Substitutions in a minibinder against gamma-glutamyl-gamma-aminobutyrate hydrolase

The starting design was a 93-residue minibinder that rested its second helix, parts of its sheet and a loop against gamma-glutamyl-gamma-aminobutyrate hydrolase from Enterobacterales. All structures and binding effects described here were computed rather than measured, and experiments might show otherwise.

Target sequence: MRYHMRWRNRRYLNNFLPKLDGIYLPSSPSNVQPHLYGENGDEPDADPGRDLLSMAIINAALERRIPIFAICRGLQELVVATGGSLHRKLCEQPELLEHREDPELPVEQQYAPSHEVQVEEGGLLSALLPECSNFWVNSLHGQGAKVVSPRLRVEARSPDGLVEAVSVINHPFALGVQWHPEWNSSEYALSRILFEGFITAWQHHIAEKQRL

Starting binder sequence: GVRNFAEKFFKNYPLLEIVDVEEDGDPPRIKVKDVNGEEEAFALLPTRNNGKWDMVAIRRESAEVSEEVQKSIVDMMIDLEELLESDEFQSLF

Folding the sequences together gives this model.
């Protein structure tokens, strides 16, 4: 068996995952391969290694109730891993706003706030941000959630209705956001709350493991 | 390599002291200890196609994390996300 097949090996995963107390799925400029969500065609910016890792890790981590915090591509992986699908090209959807950055701008301007998101009531995000029902986010993505599985709760939407945040139903903390909360100093206080929520869930997971 | 990255990166977080770097681990791991003596461990999970590292936090030996240490971990995570996309990060490997 080739080394790269380890993420499909259930024995390896069962030995590795008990050592984890939190999973952080970072952003990436690469895109999820379309066949993973039931679509045809090649993806010129694919990363099959990232896809193999994220699909295996997400489902196995959800079974073990391991906290997950997923950013940008990480949100899209959470959507696909739970049975959803993506729009390959948001710009081809006439009802949607432009969600891509302008590559001709300086990096700081590309990451400037682009649009608001509306927080859905009764979910994880509204509990983390009880005094804030909407806020401005940056937007640097050409793909986005299309079909969201019933295993996920929609946590936030942009004004055009595009899903901008999701969480896993019946899970202590598995949150994906489409924007980059690590950037943009004007929204830093709200971003810190998201990271703090993840670390808190992380610590609770450690405590639960020690009781067993 | 992973040790060079760890030594350069974690010197900015004095509340987190490097205890060991398992460069040959599967996955490789950076082990840190906070000022209260509690050990944290971070696994960097490479993707198959380009050797790119994805960070996975591993926390062993639970204890209460002081508010001061928690703030330092948050700062570290935010900085790490920005760094993961940079050419500077890739040059450390």
């Amino acid at each position: 068996m080739r080394y790269h097949m380890r993420w499909r090996n259930r024995r390896y995963l069962n030995n590795f995952l008990p050592k984890l107390d939190g999973i952080y799925l970072p952003s990436s400029p690469s895109n999820v391969q379309p066949h993973l969500y039931g679509e045809n065609g090649d993806e010129p910016d694919a990363d099959p290694g990232r896809d193999l890792l994220s699909m295996a890790i997400i489902n196995a981590a959800l079974e073990r109730r391991i906290p997950i915090f997923a950013i940008c591509r990480g949100l899209q992986e959470l959507v696909v891993a739970t049975g959803g699908s993506l729009h390959r090209k948001l710009c081809e959807q006439p009802e949607l706003l432009e969600h891509r950055e302008d590559p001709e701008l300086p990096v700081e301007q590309q990451y400037a706030p682009s649009h608001e998101v509306q927080v859905e009531e009764g979910g994880l995000l509204s509990a983390l941000l009880p005094e804030c029902s909407n806020f401005w986010v940056n937007s640097l993505h050409g793909q986005g959630a299309k079909v969201v599985s019933p295993r996920l709760r929609v946590e936030a939407r942009s004004p055009d209705g595009l899903v901008e945040a999701v969480s896993v139903i019946n899970h202590p903390f598995a949150l994906g956001v489409q924007w980059h909360p690590e950037w943009n100093s004007s929204e830093y206080a709200l971003s810190r709350i998201l990271f703090e929520g993840f670390i808190t869930a992380w610590q609770h997971h450690i405590a639960e493991k020690q009781r067993l | 390599g992973v040790r060079n990255f760890a030594e350069k990166f974690f010197k900015n977080y004095p509340l987190l002291e490097i205890v060991d770097v398992e460069e040959d681990g599967d996955p490789p791991r950076i082990k840190v200890k906070d000022v209260n003596g509690e050990e944290e461990a971070f696994a960097l999970l490479p993707t198959r196609n380009n050797g790119k590292w994805d960070m996975v936090a591993i926390r062993r030996e639970s204890a209460e994390v002081s508010e001061e240490v928690q703030k330092s971990i948050v700062d570290m995570m935010i900085d790490l996300e920005e760094l993961l996309e940079s050419d500077e990060f890739q040059s450390l490997f």

Along the binder's second helix, Ile73, Val74, Met77 and Ile78 covered a largely hydrophobic surface that included target Tyr24, Phe195 and Ile199. Acidic binder residues made salt bridges and hydrogen bonds around it. Each variant was built from and compared with the reference, meaning the best design up to that point.

(1) Asp75→Leu replaced a second-helix residue that formed a salt bridge with target Arg192. With this substitution, the binder was predicted to grip the target far worse. Leu75 found no lasting partner, suggesting that a useful charge pair had been given up for nothing in return.

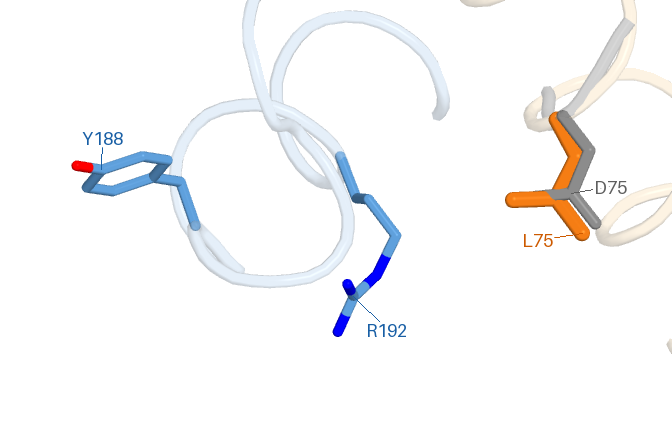
Asp75→Leu near target Tyr188 and Arg192, with the old side chain in gray, the new one in orange and target residues in blue. Each close-up shows one of several predicted models, with close polar atoms joined by dashes; the text counts only contacts that most of the models share.

(2) Glu81→Trp and Glu85→Ile changed the same helix, where Glu81 hydrogen-bonded to target Tyr24 and Ser27, and Glu85 to Ser27. The binding prediction for the pair was a large loss. Trp81 lay against target Tyr24, Phe195, Phe198 and Ile199, and Ile85 against target Glu182 and Trp183. The new packing apparently could not replace the hydrogen bonds, although neither substitution's share was isolated.

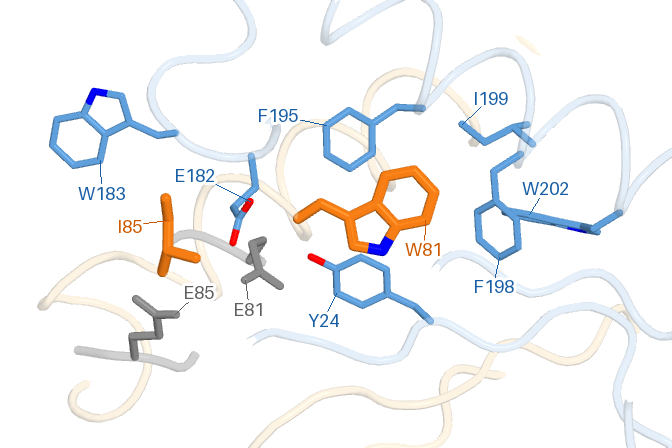
Glu81→Trp and Glu85→Ile with target Tyr24, Glu182, Trp183, Phe195 and Phe198.

(3) Met55→Arg altered a fourth-strand residue that only grazed target Tyr24. The variant was expected to bind less tightly than the reference. Arg55 made similarly faint contact with target Pro26, so the contacts did not explain the decline.

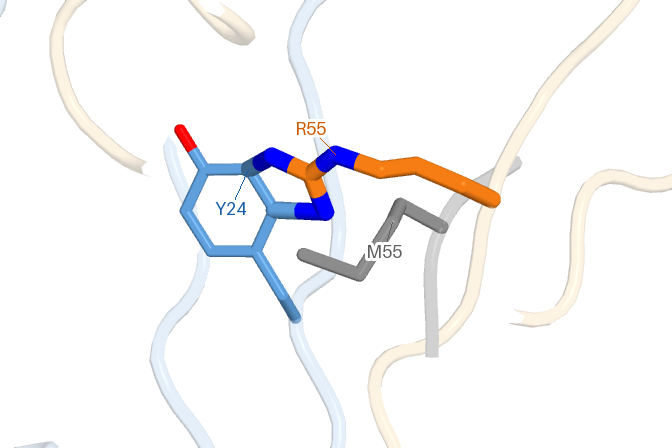
Met55→Arg beside target Tyr24.

(4) Glu82→Ile replaced a second-helix residue that leaned on target Trp183. The computed affinity rose sharply, and this variant became the reference. Ile82 touched both Trp183 and Glu182 of the target. Elsewhere, binder Ala57 met target Tyr24, and binder Arg59 formed a backbone hydrogen bond with target Asp21. A nonpolar side chain plausibly suited the tryptophan ring while removing a negative charge near the target's glutamate.

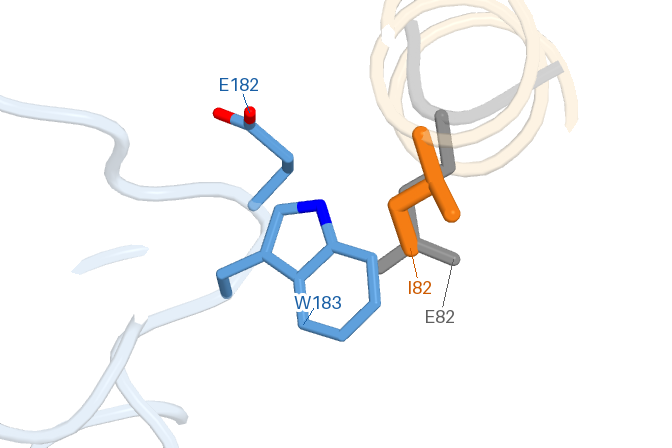
Glu82→Ile with target Glu182 and Trp183.

(5) Asp26→Glu and Gln70→Ser were made with Ile82 carried forward. In this reference, loop residue Asp26 formed a salt bridge with target Arg8, and helix residue Gln70 rested on target Ile199. Together the substitutions lowered predicted binding. Glu26 lay against target Tyr12 without the salt bridge, Ser70 scarcely reached Ile199, and the fourth strand's contacts rearranged. Any of these changes could have contributed.

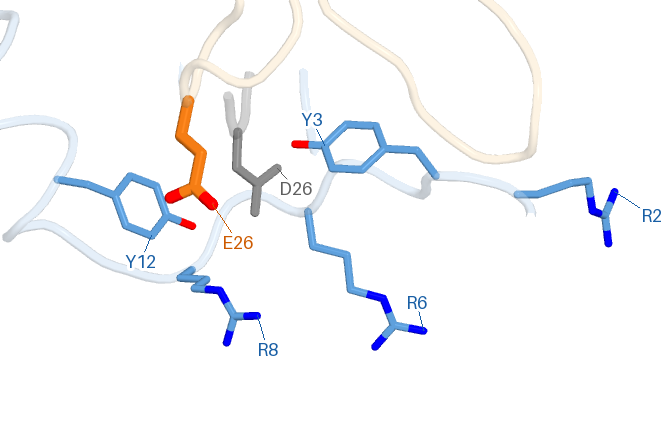
Asp26→Glu with target Arg6, Arg8 and Tyr12.

(6) Asp54→Lys reversed a charge on the fourth strand, where the aspartate hydrogen-bonded to target Ser28 and paired with target Arg50, close to target Asp47. The modelled grip on the target became much weaker. Lys54 formed its own salt bridge with Asp47 but kept neither original bond. The site therefore seemed to favor an acid facing Arg50, despite the neighboring negative charge.

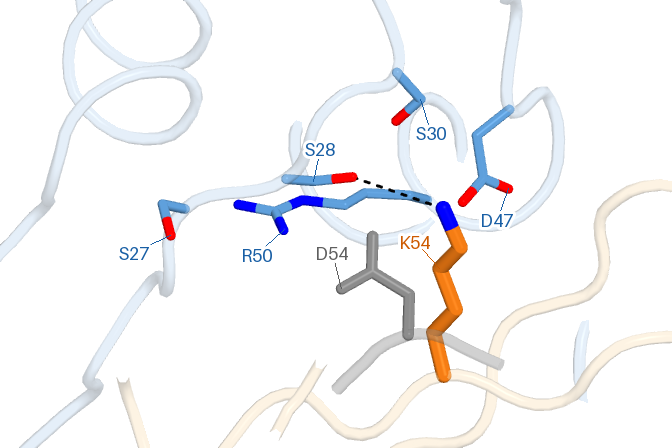
Asp54→Lys with target Ser28, Asp47 and Arg50.

(7) Asp75→Trp put a large aromatic residue in place of the salt-bridge partner of target Arg192. The predicted result was a large loss of binding. Trp75 only brushed the arginine. As with leucine, the likely cost was the missing charge pair, which added bulk did not make up for.

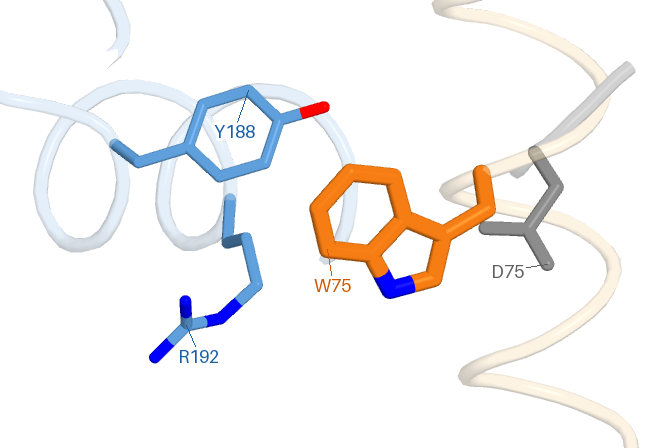
Asp75→Trp with target Tyr188 and Arg192.

(8) Met77→Val and Ile82→Pro both fell in the second helix. Met77 had nestled against target Tyr24, Phe195 and Phe198, and Ile82 against target Glu182 and Trp183. This variant was expected to bind far less tightly than the reference. Val77 retained only Phe195, Pro82 made no persistent contact, and the binder shifted on the target. Valine's shorter reach and proline's tendency to disrupt helices were both plausible causes.

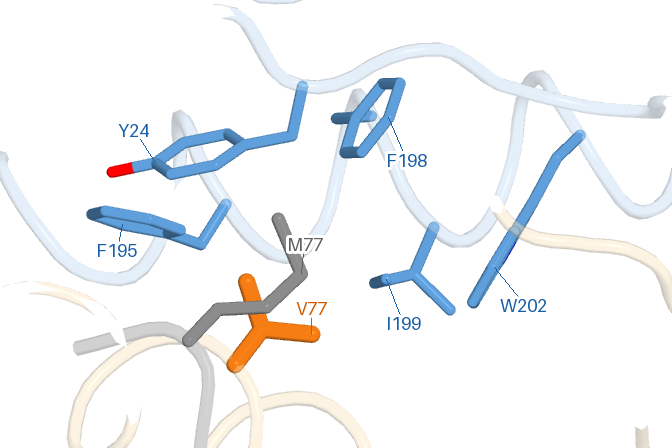
Met77→Val with target Tyr24, Phe195 and Phe198.

(9) Glu81→Phe removed a carboxylate that hydrogen-bonded to target Tyr24 and to both the side chain and backbone of target Ser27. Predicted affinity fell steeply. Phe81 settled among target Tyr24, Phe195 and Phe198, the binder moved, and its Asp54 lost the salt bridge with target Arg50. The glutamate's hydrogen bonds probably helped to position the binder in a way that aromatic packing could not.

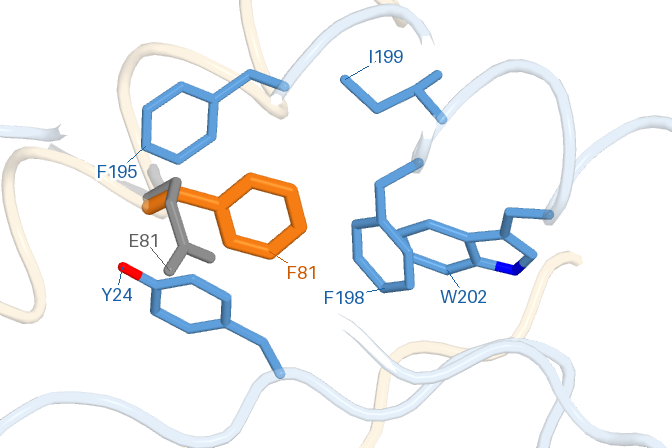
Glu81→Phe with target Tyr24, Phe195 and Phe198, with the old binder overlaid on the new pose.

(10) Val56→Met was combined with Ile82→Glu, a return to the starting residue. Val56, on the fourth strand, had touched target Leu53, and Ile82 had touched target Glu182 and Trp183. The pair greatly lowered computed binding. Met56 only skimmed target Ile23 and Tyr24, Glu82 kept both neighbors, and binder Glu85 lost its hold on target Tyr111. Undoing the gain of variant 4 probably contributed, leaving the methionine's own effect uncertain.

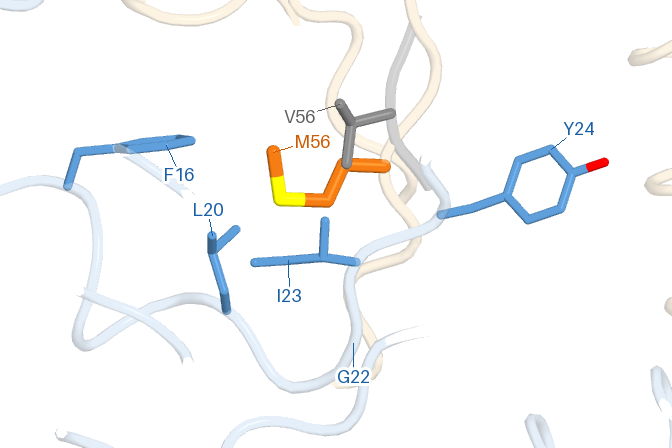
Val56→Met with target Ile23 and Tyr24, with the old binder superposed on the new pose.

(11) Asp54→Ser and Glu81→Asp shortened two binder side chains, the first bonded to target Ser28 and Arg50 and the second to target Tyr24 and Ser27. The binder was predicted to hold the target far more weakly. Ser54 hardly reached Arg50, while Asp81 kept the bond to Tyr24 but lost those to Ser27. Lost charge at one position and lost reach at the other may both have mattered.

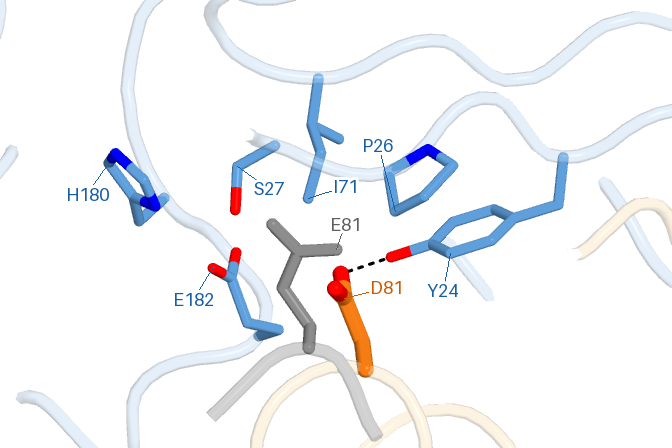
Glu81→Asp with target Tyr24, Pro26, Ser27 and Glu182.

(12) Glu81→Tyr exchanged the partner of target Tyr24 and Ser27 for a ring bearing a hydroxyl. The computed effect on binding was a large loss. Tyr81 packed widely, including against target Tyr24, Ile71 and Phe195, and hydrogen-bonded to the backbone of target Phe69. However, the Ser27 bonds disappeared, the binder changed position, and its Asp54 no longer paired with target Arg50. Extensive packing again seemed a poor trade for the glutamate's bonds.

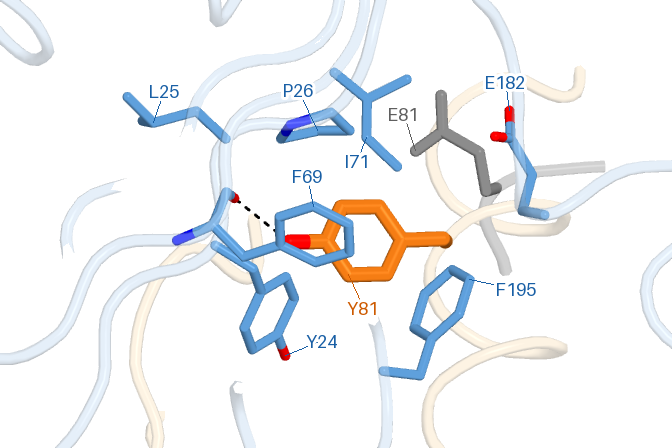
Glu81→Tyr with target Tyr24, Phe69, Ile71 and Phe195.

(13) Asn49→Lys changed a third-strand residue that hydrogen-bonded to the backbone of target Ala46 and lay against target Asp47. The variant was predicted to bind less tightly than the reference. Lys49 still touched Asp47 but formed no salt bridge, so the lost backbone bond probably went uncompensated.

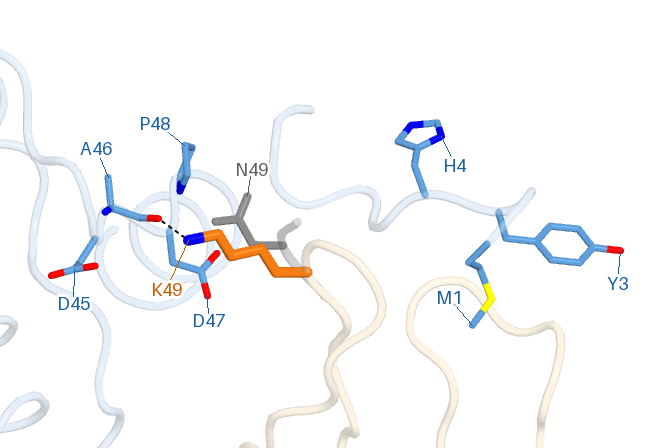
Asn49→Lys with target Ala46, Asp47 and Pro48.

(14) Glu85→Asp shortened a helix residue that, in this reference, hydrogen-bonded to target Ser27, Tyr111, His180 and Trp183. The modelled affinity fell. Asp85 kept the bonds to Ser27 and His180 but lost those to Tyr111 and Trp183. Because the charge was unchanged, the shorter reach was the likely cause.

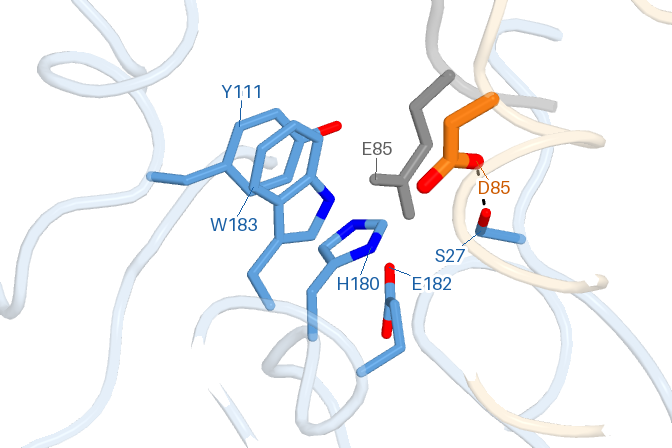
Glu85→Asp with target Ser27, Tyr111, His180 and Trp183.

(15) Arg48→Lys, at a third-strand position with no regular target partner, accompanied Glu81→Phe, which removed the acid bonded to target Tyr24 and Ser27. The combination strongly reduced predicted binding. Lys48 made a backbone hydrogen bond with target His4, Phe81 met target Tyr24 and Phe195, and the binder was displaced. Phe81 alone had produced a large loss in variant 9 and could account for this one.

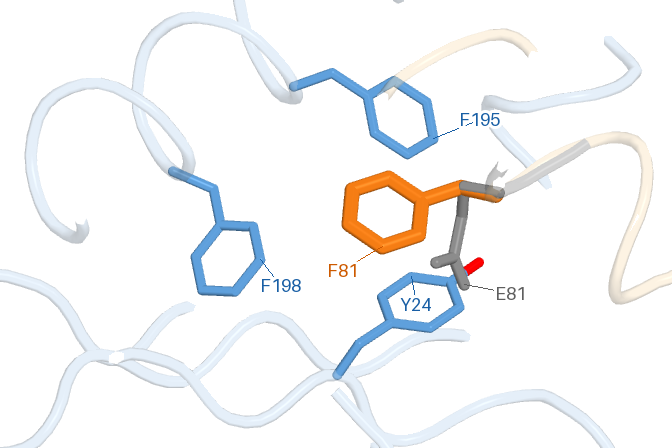
Glu81→Phe with target Tyr24, Phe195 and Phe198, with the old binder aligned to the new pose.

(16) Asn49→Asp placed an acid where the binder's amide had bonded to the backbone of target Ala46, next to target Asp47. The binder's predicted grip weakened. Asp49 made only glancing contact with target His4 and Gly49, and the binder sat differently. Aspartate lacks the amide's hydrogen-bond donor and may also have been repelled by Asp47. As with lysine, the bond to Ala46 was lost.

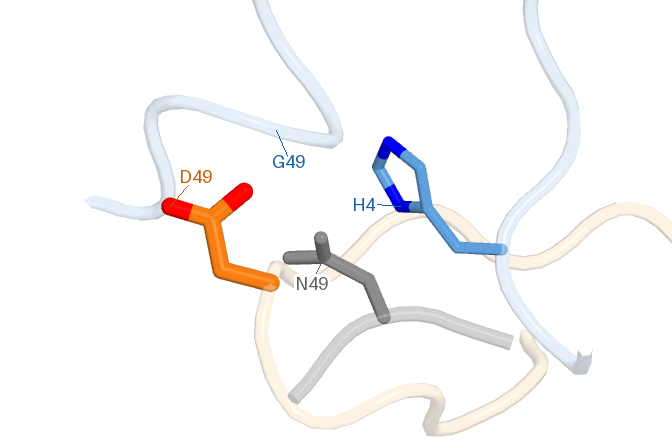
Asn49→Asp with target His4 and Gly49, with the old binder overlaid on the new pose.

(17) Arg60→Phe was combined with Ile82→Glu. Arg60, on the fourth strand, had lightly touched target Lys19 and Asp21, while Ile82 lay against target Glu182 and Trp183. The binding prediction was a large gain, and the variant became the reference with both substitutions. Phe60 packed against target Gly22, Phe198, Ile199 and Trp202, and its backbone hydrogen-bonded to that of target Asp21 and Gly22. Glu82 retained only Glu182, while binder Ala41 gained contact with Trp202. The ring probably secured the strand in a hydrophobic patch. Since Glu82 restored the starting residue, Phe60 alone distinguished this variant from the starting design.

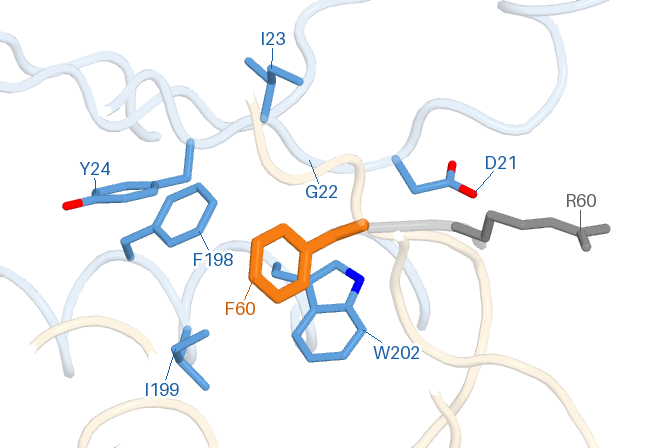
Arg60→Phe with target Asp21, Gly22, Phe198, Ile199 and Trp202.

(18) Phe60→Leu put a smaller, aliphatic side chain in place of the ring lying against target Phe198, Ile199 and Trp202. The variant was expected to bind much less tightly than the reference. Leu60 lost that packing and the backbone bonds, making only marginal contact with target Lys19, Leu20 and Asp21. Hydrophobicity alone thus appeared insufficient, and the ring's size or flat shape probably mattered.

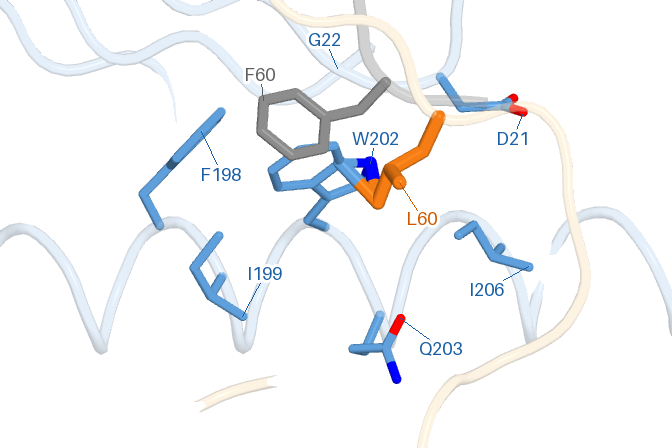
Phe60→Leu with target Asp21, Gly22, Phe198, Ile199 and Trp202.

The best design overall was variant 17, which was predicted to bind far better than the starting design and had a confidently modelled interface. Its only net substitution was Arg60→Phe.

Final binder sequence: GVRNFAEKFFKNYPLLEIVDVEEDGDPPRIKVKDVNGEEEAFALLPTRNNGKWDMVAIRFESAEVSEEVQKSIVDMMIDLEELLESDEFQSLF

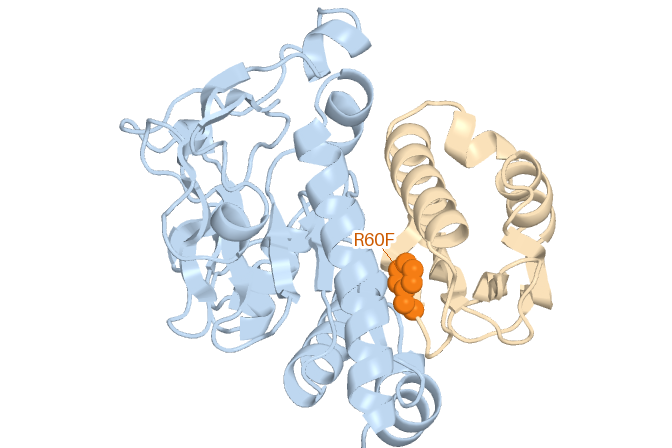
The final complex, with the target in pale blue, the binder in pale orange and the side chain changed by Arg60→Phe as orange spheres.

Taken together, the predictions favored a binder whose fourth strand paired with the target backbone at Asp21, Gly22 and Tyr24, with phenylalanine at binder position 60 against target Phe198, Ile199 and Trp202. Beside it, nonpolar binder residues Val74, Met77 and Ile78 covered the surface around target Phe195. Isoleucine at binder position 82 was favored over glutamate when Arg60 was present, but was not tested alongside Phe60.

Around this core, the predictions favored polar side chains of particular charge and length: binder Glu81 for target Tyr24 and Ser27, binder Glu85 for target Tyr111, His180 and Trp183, binder Asp75 for target Arg192, binder Asp54 for target Ser28 and Arg50, and binder Asn49 for the backbone of target Ala46. On the binder, they argued against aromatic residues at 81, hydrophobic residues at 75, a shorter acid at 85, positive charge at 54 or 55, lysine or aspartate at 49, and leucine at 60.